Designing a minibinder for a Campylobacter XRE-family transcriptional regulator

A tyrosine near the start of the target chain offers a binder both an aromatic ring to lean on and a hydroxyl for hydrogen bonding. The target is an XRE-family transcriptional regulator from Campylobacter, and the binder is a helical protein of 89 residues. All structures and binding effects here are computed, not measured, and may be mistaken.

Target sequence: MPGINYKDVLKEQLKDEEFKKEYDTLKDEFDLLNGLLKARNEANLTQASLAAKMGIKQSAVARIESGKLDIKYSTILSYLNACGKKIAII

Starting binder: SWLRLKVFFLYNMANGNYDTIIFAILAAQPEDVPEEEKEKIEKEFEELFKKIEENADEEVLEEFLKLLKKYHKELYEVEKEIYDKYVKQ

A model of the two together, with the target as the first chain:
């Protein structure tokens, strides 16, 4: 049955050296993004209520969650603190 | 860049991180779009991703392309390239 298996597509694309290089560069940043979204979900916060706790606009939370990579460290800490989370180095 | 967006898309689709894709789409909407409309968009993609998770066949993927074209042109172009290569040949 024709369709897409995105795990298989990713595996095939990783054979391309340029794609793999970009993937290796970006994976940790995307893992952080996914961790932020998980933290907000576990705190039962909407983008609006998280923004209110952080003292920023809802659109700023939306930008953080969009995958933009120029987020200040202090902003990431404020986000996580509002969700009741800490950063750990492992 | 287009390569960065392709990596973003494939990484998250392959790992089932559908909320990350949805929030990228919502962030691409104009700021004056009402919250209730953003909630409708979110629900449309949530329902679609449940179908994709079950079976991403041609019919479901064409629905995905339609929604992406409406709400996120750049992600549409990424998915269209994959669709053309792996579904349509």

Every replacement is in the binder. Each mutant is compared with the parent sequence, the best design so far, and is carried forward only if it ranks higher.

What happens with Arg4Leu and Lys85Ile, when Arg4 touches target Leu26 and Leu69 and pairs with Glu29, and Lys85 grazes target Gln13? The ranking hardly moves. Only the Leu26 contact survives, suggesting that the salt bridge is dispensable.

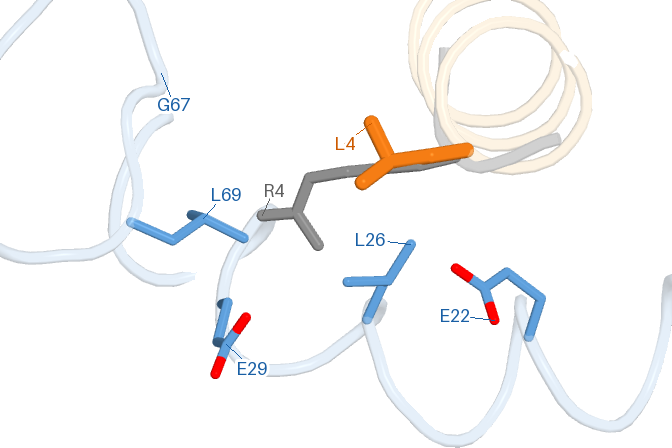
Arg4Leu near target Leu26, Glu29 and Leu69, with the old side chain gray, the new one orange and target residues blue. The close-ups each come from a single predicted structure, whose polar contacts are dashed; some don't hold up in repeat predictions, and the text doesn't count them.

What about Tyr11Arg with Ala14Ile? Tyr11 lies against target Tyr23, Lys27 and Phe30 and hydrogen-bonds to Asp31, while Ala14 meets target Tyr6, Lys7 and Leu10. The predicted effect is negative. Arg11 keeps Phe30 and forms a salt bridge with Asp31 but leaves Tyr23 and Lys27, and Ile14 loses a backbone hydrogen bond to Lys7. Charge may be a poor substitute for aromatic packing, though isoleucine could share the blame.

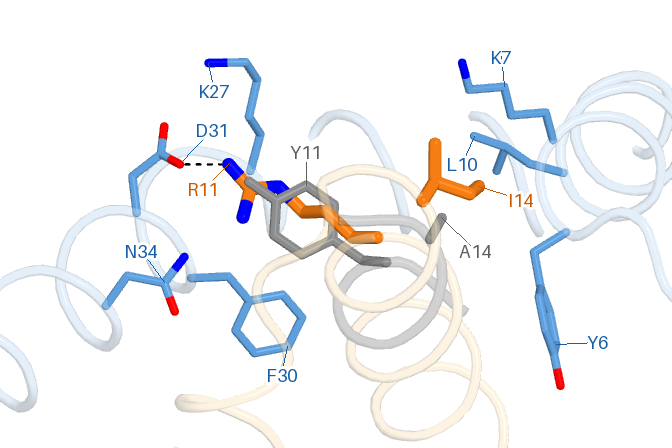
Tyr11Arg and Ala14Ile with target Tyr6, Lys7, Leu10, Lys27, Phe30 and Asp31.

How does Ala14Val fare in that spot, together with Leu61Phe at a leucine touching target Gly3 and Ile4? It ranks about the same. Val14 keeps alanine's neighbours without the backbone bond, Phe61 adds target Tyr6, and binder Ala56 loses its backbone bond to Ile4. Gains and losses may cancel.

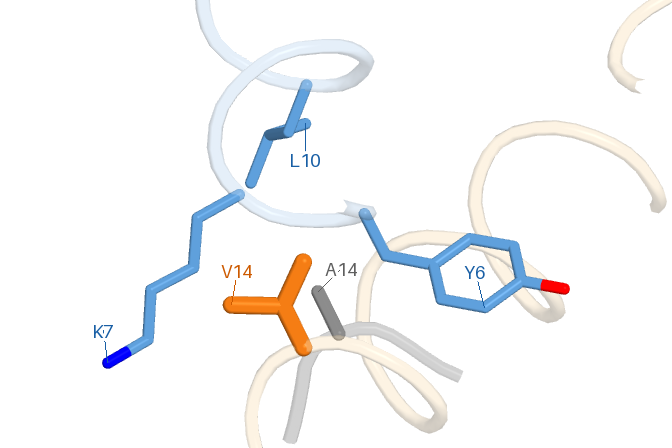
Ala14Val beside target Tyr6, Lys7 and Leu10.

And if Ala14Val comes with Lys66Glu, at a position without steady target contact? Again the predicted effect is neutral. Glu66 stays free and Val14 behaves as before, so the bond to target Lys7 appears inessential.

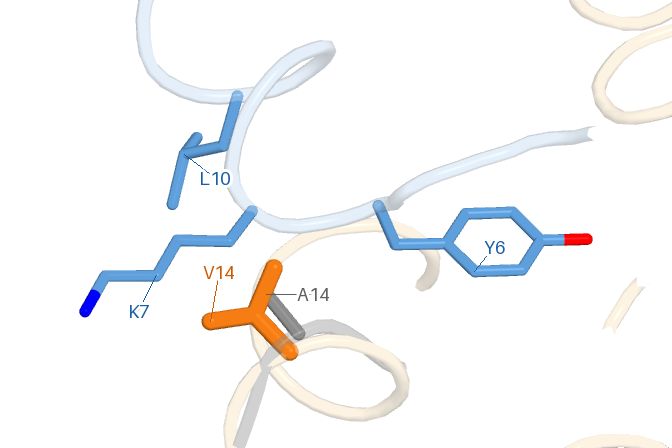
Target Tyr6, Lys7 and Leu10 around Ala14Val.

Binder Val7 nestles among target Phe19, Glu22, Tyr23, Leu26 and Phe30, while binder Asn55 has no steady partner. What do Val7Arg and Asn55Lys do? They are predicted to weaken binding. Arg7 pairs with Glu22 and bonds to the target backbone but loses Leu26, and Lys55 merely brushes target Met1. Burying a charge in this largely hydrophobic patch probably costs more than the new bonds repay.

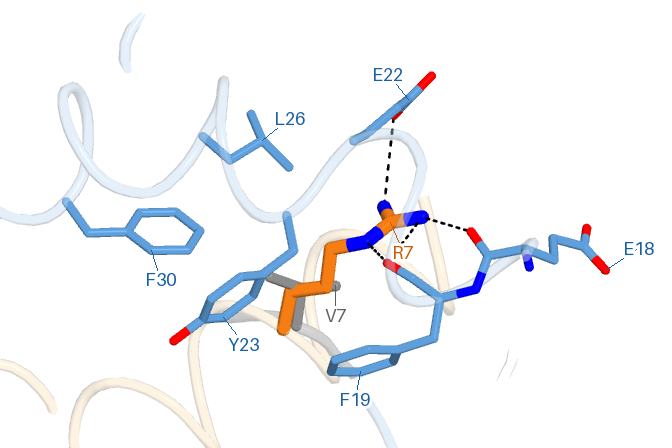
Val7Arg among target Phe19, Glu22, Tyr23, Leu26 and Phe30.

What follows from Phe9Val and Glu54Pro, where Phe9 touches target Tyr6 and Glu54 sits unengaged in a loop? This mutant ranks higher and becomes the parent sequence. Val9 lets go of Tyr6, and Pro54 only skims target Ile4 and Asn5. However, binder Leu10 now reaches Tyr6 and binder Asn55 bonds to Asn5, although some contacts elsewhere lapse. Proline may stiffen the loop favorably, but this pair alone cannot assign credit.

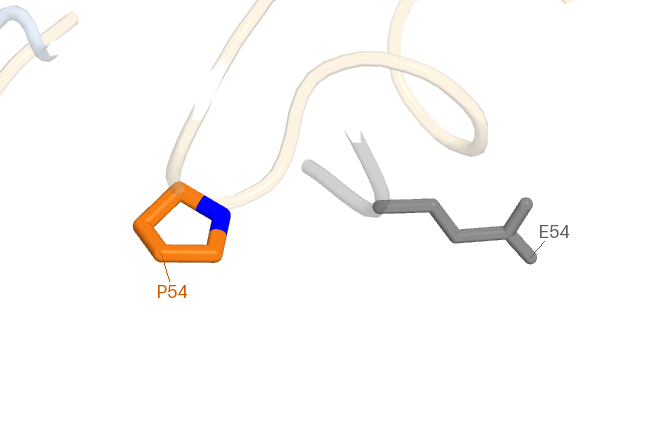
Glu54Pro, with the old binder laid onto the new pose.

What of Phe8Val and Pro54Ser, which change a ring resting on target Phe30 and that lightly touching proline? The predicted effect is strongly negative. Val8 still meets Phe30, Ser54 has no steady partner, and binder Leu10, Tyr11 and Thr20 each lose some packing. Reduced aromatic surface, a looser loop or both could be responsible.

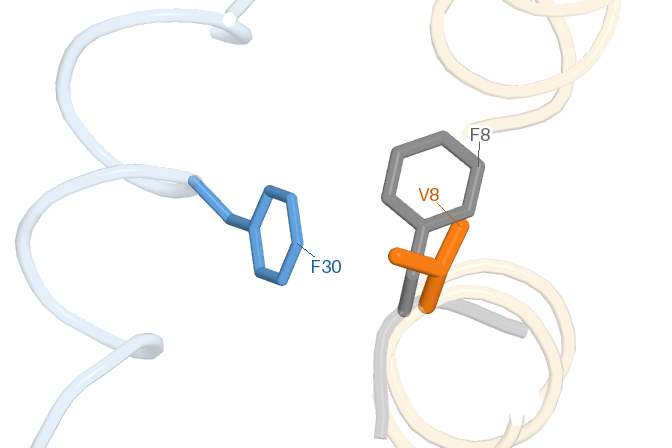
Phe8Val beside target Phe30.

Binder Phe23 rests on target Leu37, and binder Glu46 makes no lasting contact. Where do Phe23Met and Glu46Gln lead? They are predicted to improve binding, and both enter the parent sequence. Met23 keeps Leu37 and adds target Glu65, while Gln46 stays free. Flexible methionine may fit this surface better, though its effect is not isolated.

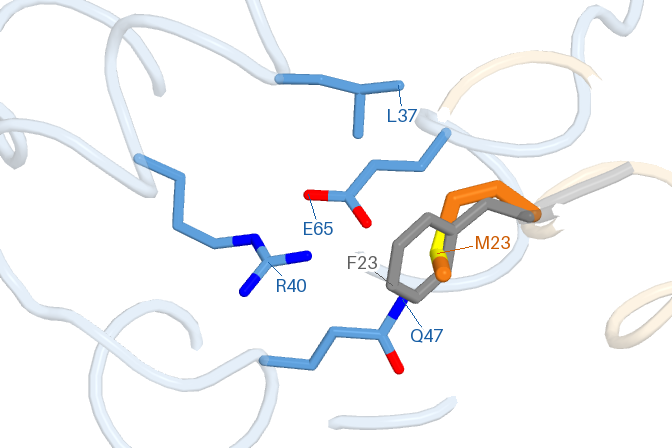
Phe23Met with target Leu37, Arg40, Gln47 and Glu65.

Do Trp2Tyr and Val9Phe matter, when neither old residue holds on to the target? The rank is essentially unchanged. Tyr2 stays free, and Phe9 regains target Tyr6 as binder Leu10 and Leu61 release it. Since restoring phenylalanine seems harmless, the earlier gain probably owes more to Pro54 than to Val9.

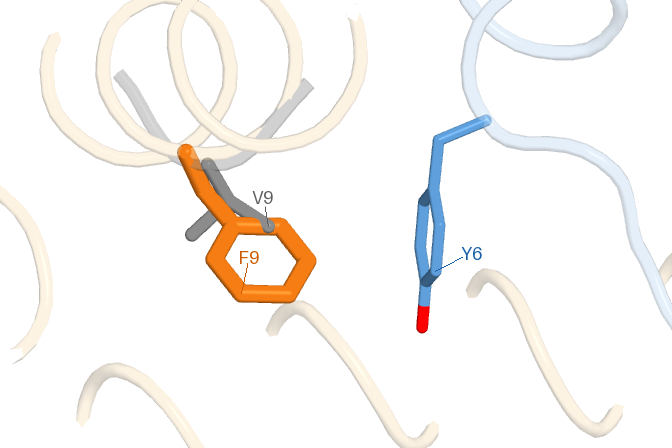
Val9Phe beside target Tyr6.

What comes of reversing charges with Glu42Lys, which has no steady partner, and Glu58Lys, where glutamate grazes target Pro2 and Gly3? Predicted binding stays level. Lys42 remains free, and Lys58 settles against Pro2 with a backbone hydrogen bond that apparently adds little.

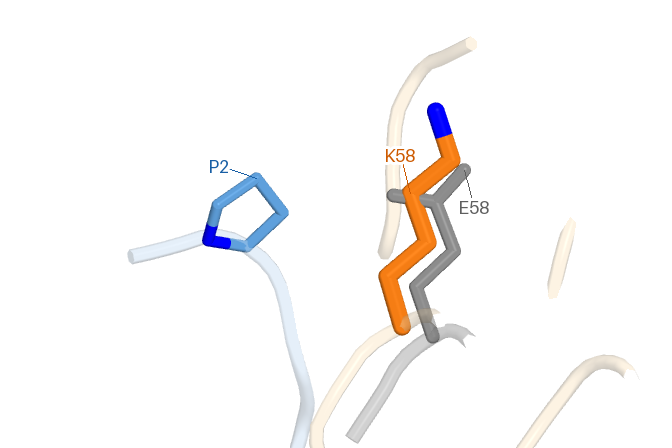
Glu58Lys beside target Pro2.

And Glu42Lys with Gln89Asn, at the equally unengaged end of the binder? No real change is predicted. Neither new residue engages the target, which likely explains it.

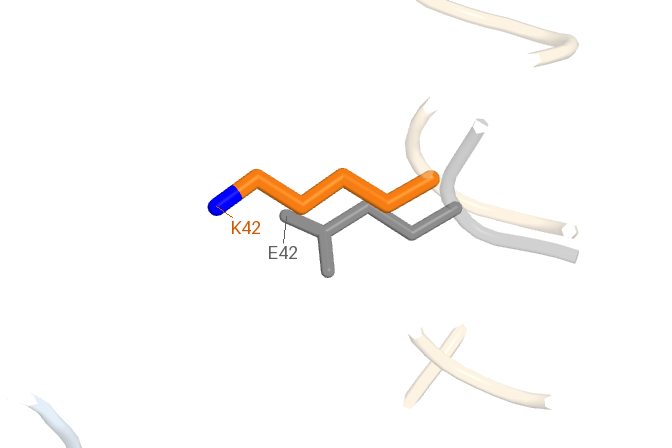
Glu42Lys, with no target residue near enough to draw.

What happens when Val7Ile alters the valine in the hydrophobic patch, and Met23Asn the methionine touching target Leu37 and Glu65? The mutant ranks lower. Ile7 keeps all of valine's neighbours, while Asn23 hydrogen-bonds to Glu65 but abandons Leu37. That lost nonpolar contact is a plausible cause, as is crowding by isoleucine.

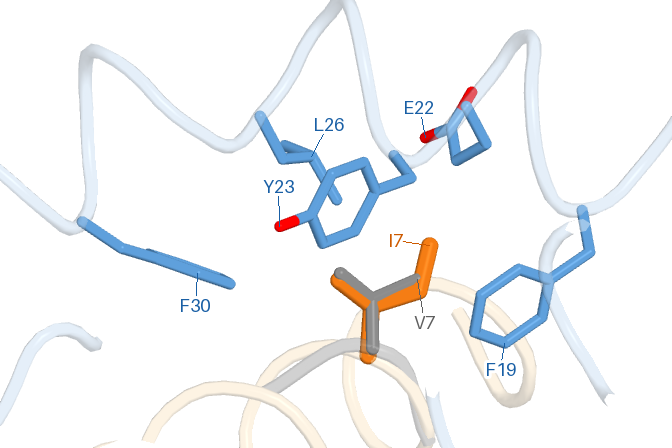
Val7Ile among target Phe19, Glu22, Tyr23, Leu26 and Phe30.

How about Met23Arg at that same methionine, with Asn55Phe at the asparagine bonded to target Asn5? The pair ranks alongside the parent sequence. Arg23 retains target Leu37 and Glu65 despite the like charge of target Arg40, and Phe55 trades the bond for packing along target Gly3 to Asn5. Position 23 may chiefly need enough carbon surface to cover Leu37.

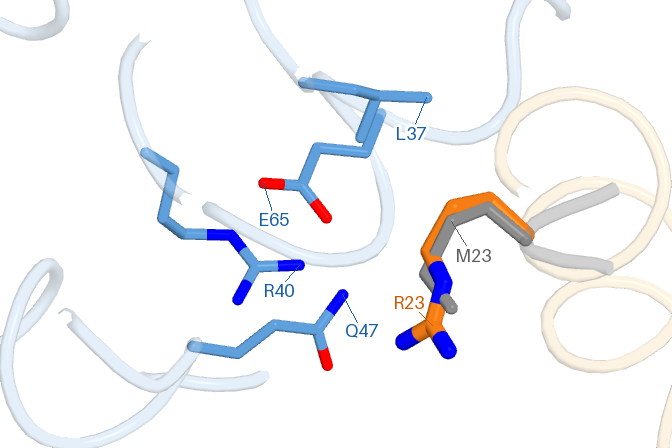
Met23Arg with target Leu37, Arg40 and Glu65.

Binder Leu3 lies on target Glu18, Phe19 and Glu22, and binder Ala24 just reaches target Ser66. What should we expect from Leu3Arg and Ala24Val? They are predicted to impair binding severely. Arg3 retains only Glu22, Val24 presses on Ser66, and binder Met23 loses target Glu65. Covering Phe19 may matter more than matching nearby acids, though valine's bulk could also hurt.

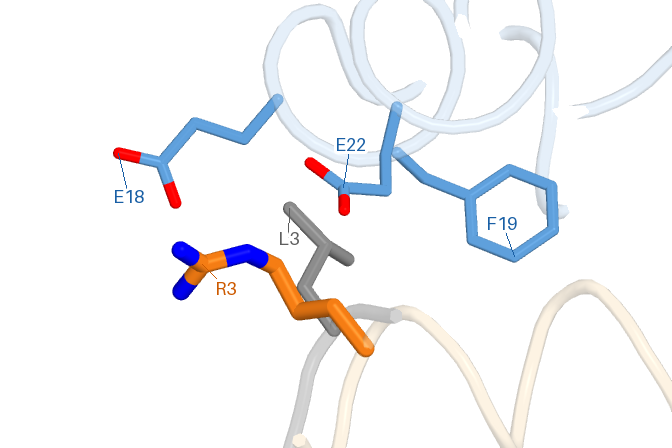
Leu3Arg near target Glu18, Phe19 and Glu22.

What do Asp19Asn and Asp57Glu bring, given faint contacts from Asp19 to target Leu37 and Asn41, and from Asp57 to target Pro2 and Gly3? The predicted effect is negligible. Asn19 brushes only Leu37 and Glu57 keeps the same light touches, so both seem peripheral.

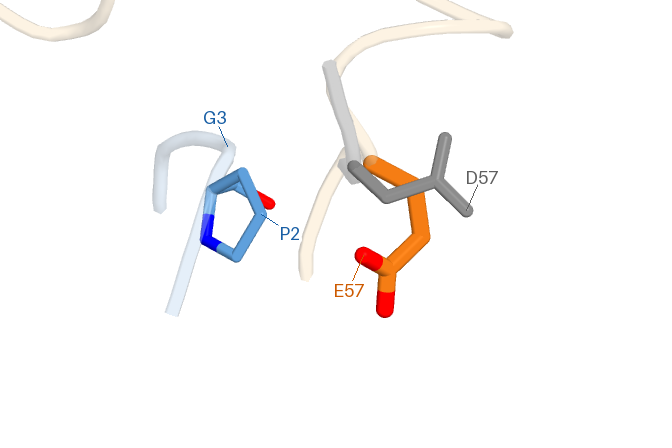
Asp57Glu near target Pro2 and Gly3.

Binder Met13 and Glu79 both touch target Tyr6, the glutamate with a hydrogen bond too. How do Met13Phe and Glu79Tyr compare? They rank lower. The new rings preserve those interactions, but binder Leu10 loses Tyr6, and binder Ala14 loses target Leu10 and its bond to target Lys7. Added bulk may disturb the neighbouring fit.

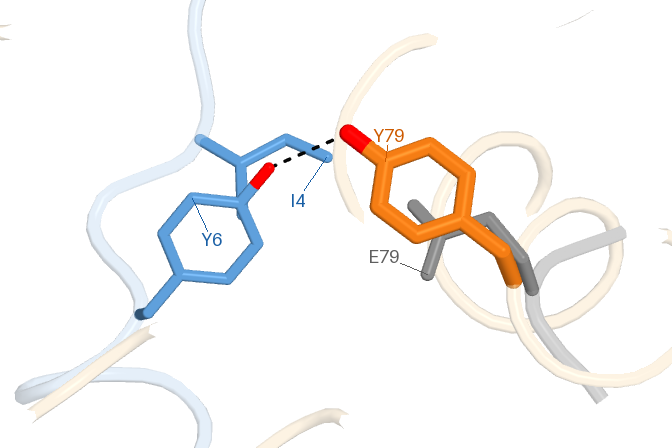
Glu79Tyr with target Ile4 and Tyr6.

What if Glu79Lys replaces that partner of Tyr6, while Thr20Trp replaces a threonine touching target Leu33 and bonded to Asn34? Binding is predicted to weaken greatly. Lys79 still bonds to Tyr6. Trp20 spreads across target Leu33, Asn34, Leu37, Glu65 and Ser66 but forfeits the hydrogen bond, and binder Arg4, Ala27 and Leu61 lose contacts. Tryptophan may wedge the surfaces apart, although the charge reversal could contribute.

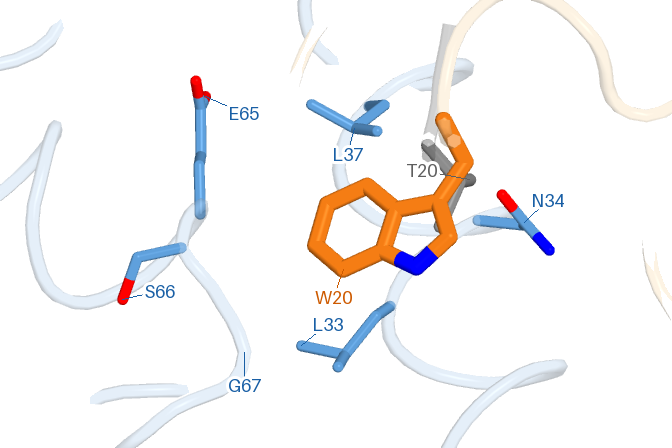
Thr20Trp among target Leu33, Asn34, Leu37, Glu65 and Ser66.

The best design carries Phe9Val, Phe23Met, Glu46Gln and Glu54Pro. It ranks far higher than the start, with a confidently predicted interface.

Final binder: SWLRLKVFVLYNMANGNYDTIIMAILAAQPEDVPEEEKEKIEKEFQELFKKIEPNADEEVLEEFLKLLKKYHKELYEVEKEIYDKYVKQ

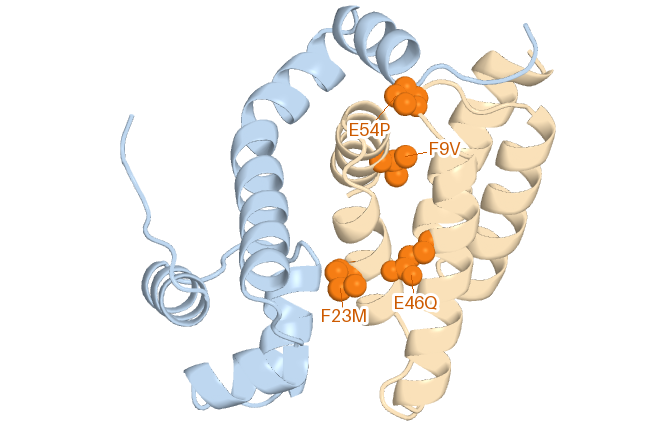
The final complex, with the target pale blue, the binder pale orange and side chains that differ from the start as orange spheres.

So what does this target want? The predictions favor a first binder helix that covers target Phe19, Tyr23, Leu26 and Phe30 with nonpolar Leu3, compact Val7 and aromatic Phe8 and Tyr11. On the second helix they favor a small hydrogen-bonding residue at 20 and a side chain at 23 that covers target Leu37, such as methionine. Around target Tyr6 they favor binder Leu10, Met13 and Glu79, plus a Pro54 loop that pairs with the target backbone.

Because replacements come in pairs, individual preferences remain inferences. Still, the predictions argue against arginine at binder positions 3, 7 and 11, a short polar residue at 23, shrinking Phe8 while removing Pro54, and large rings at 13, 20 and 79. Changing charges outside the interface, by itself, appears to offer little.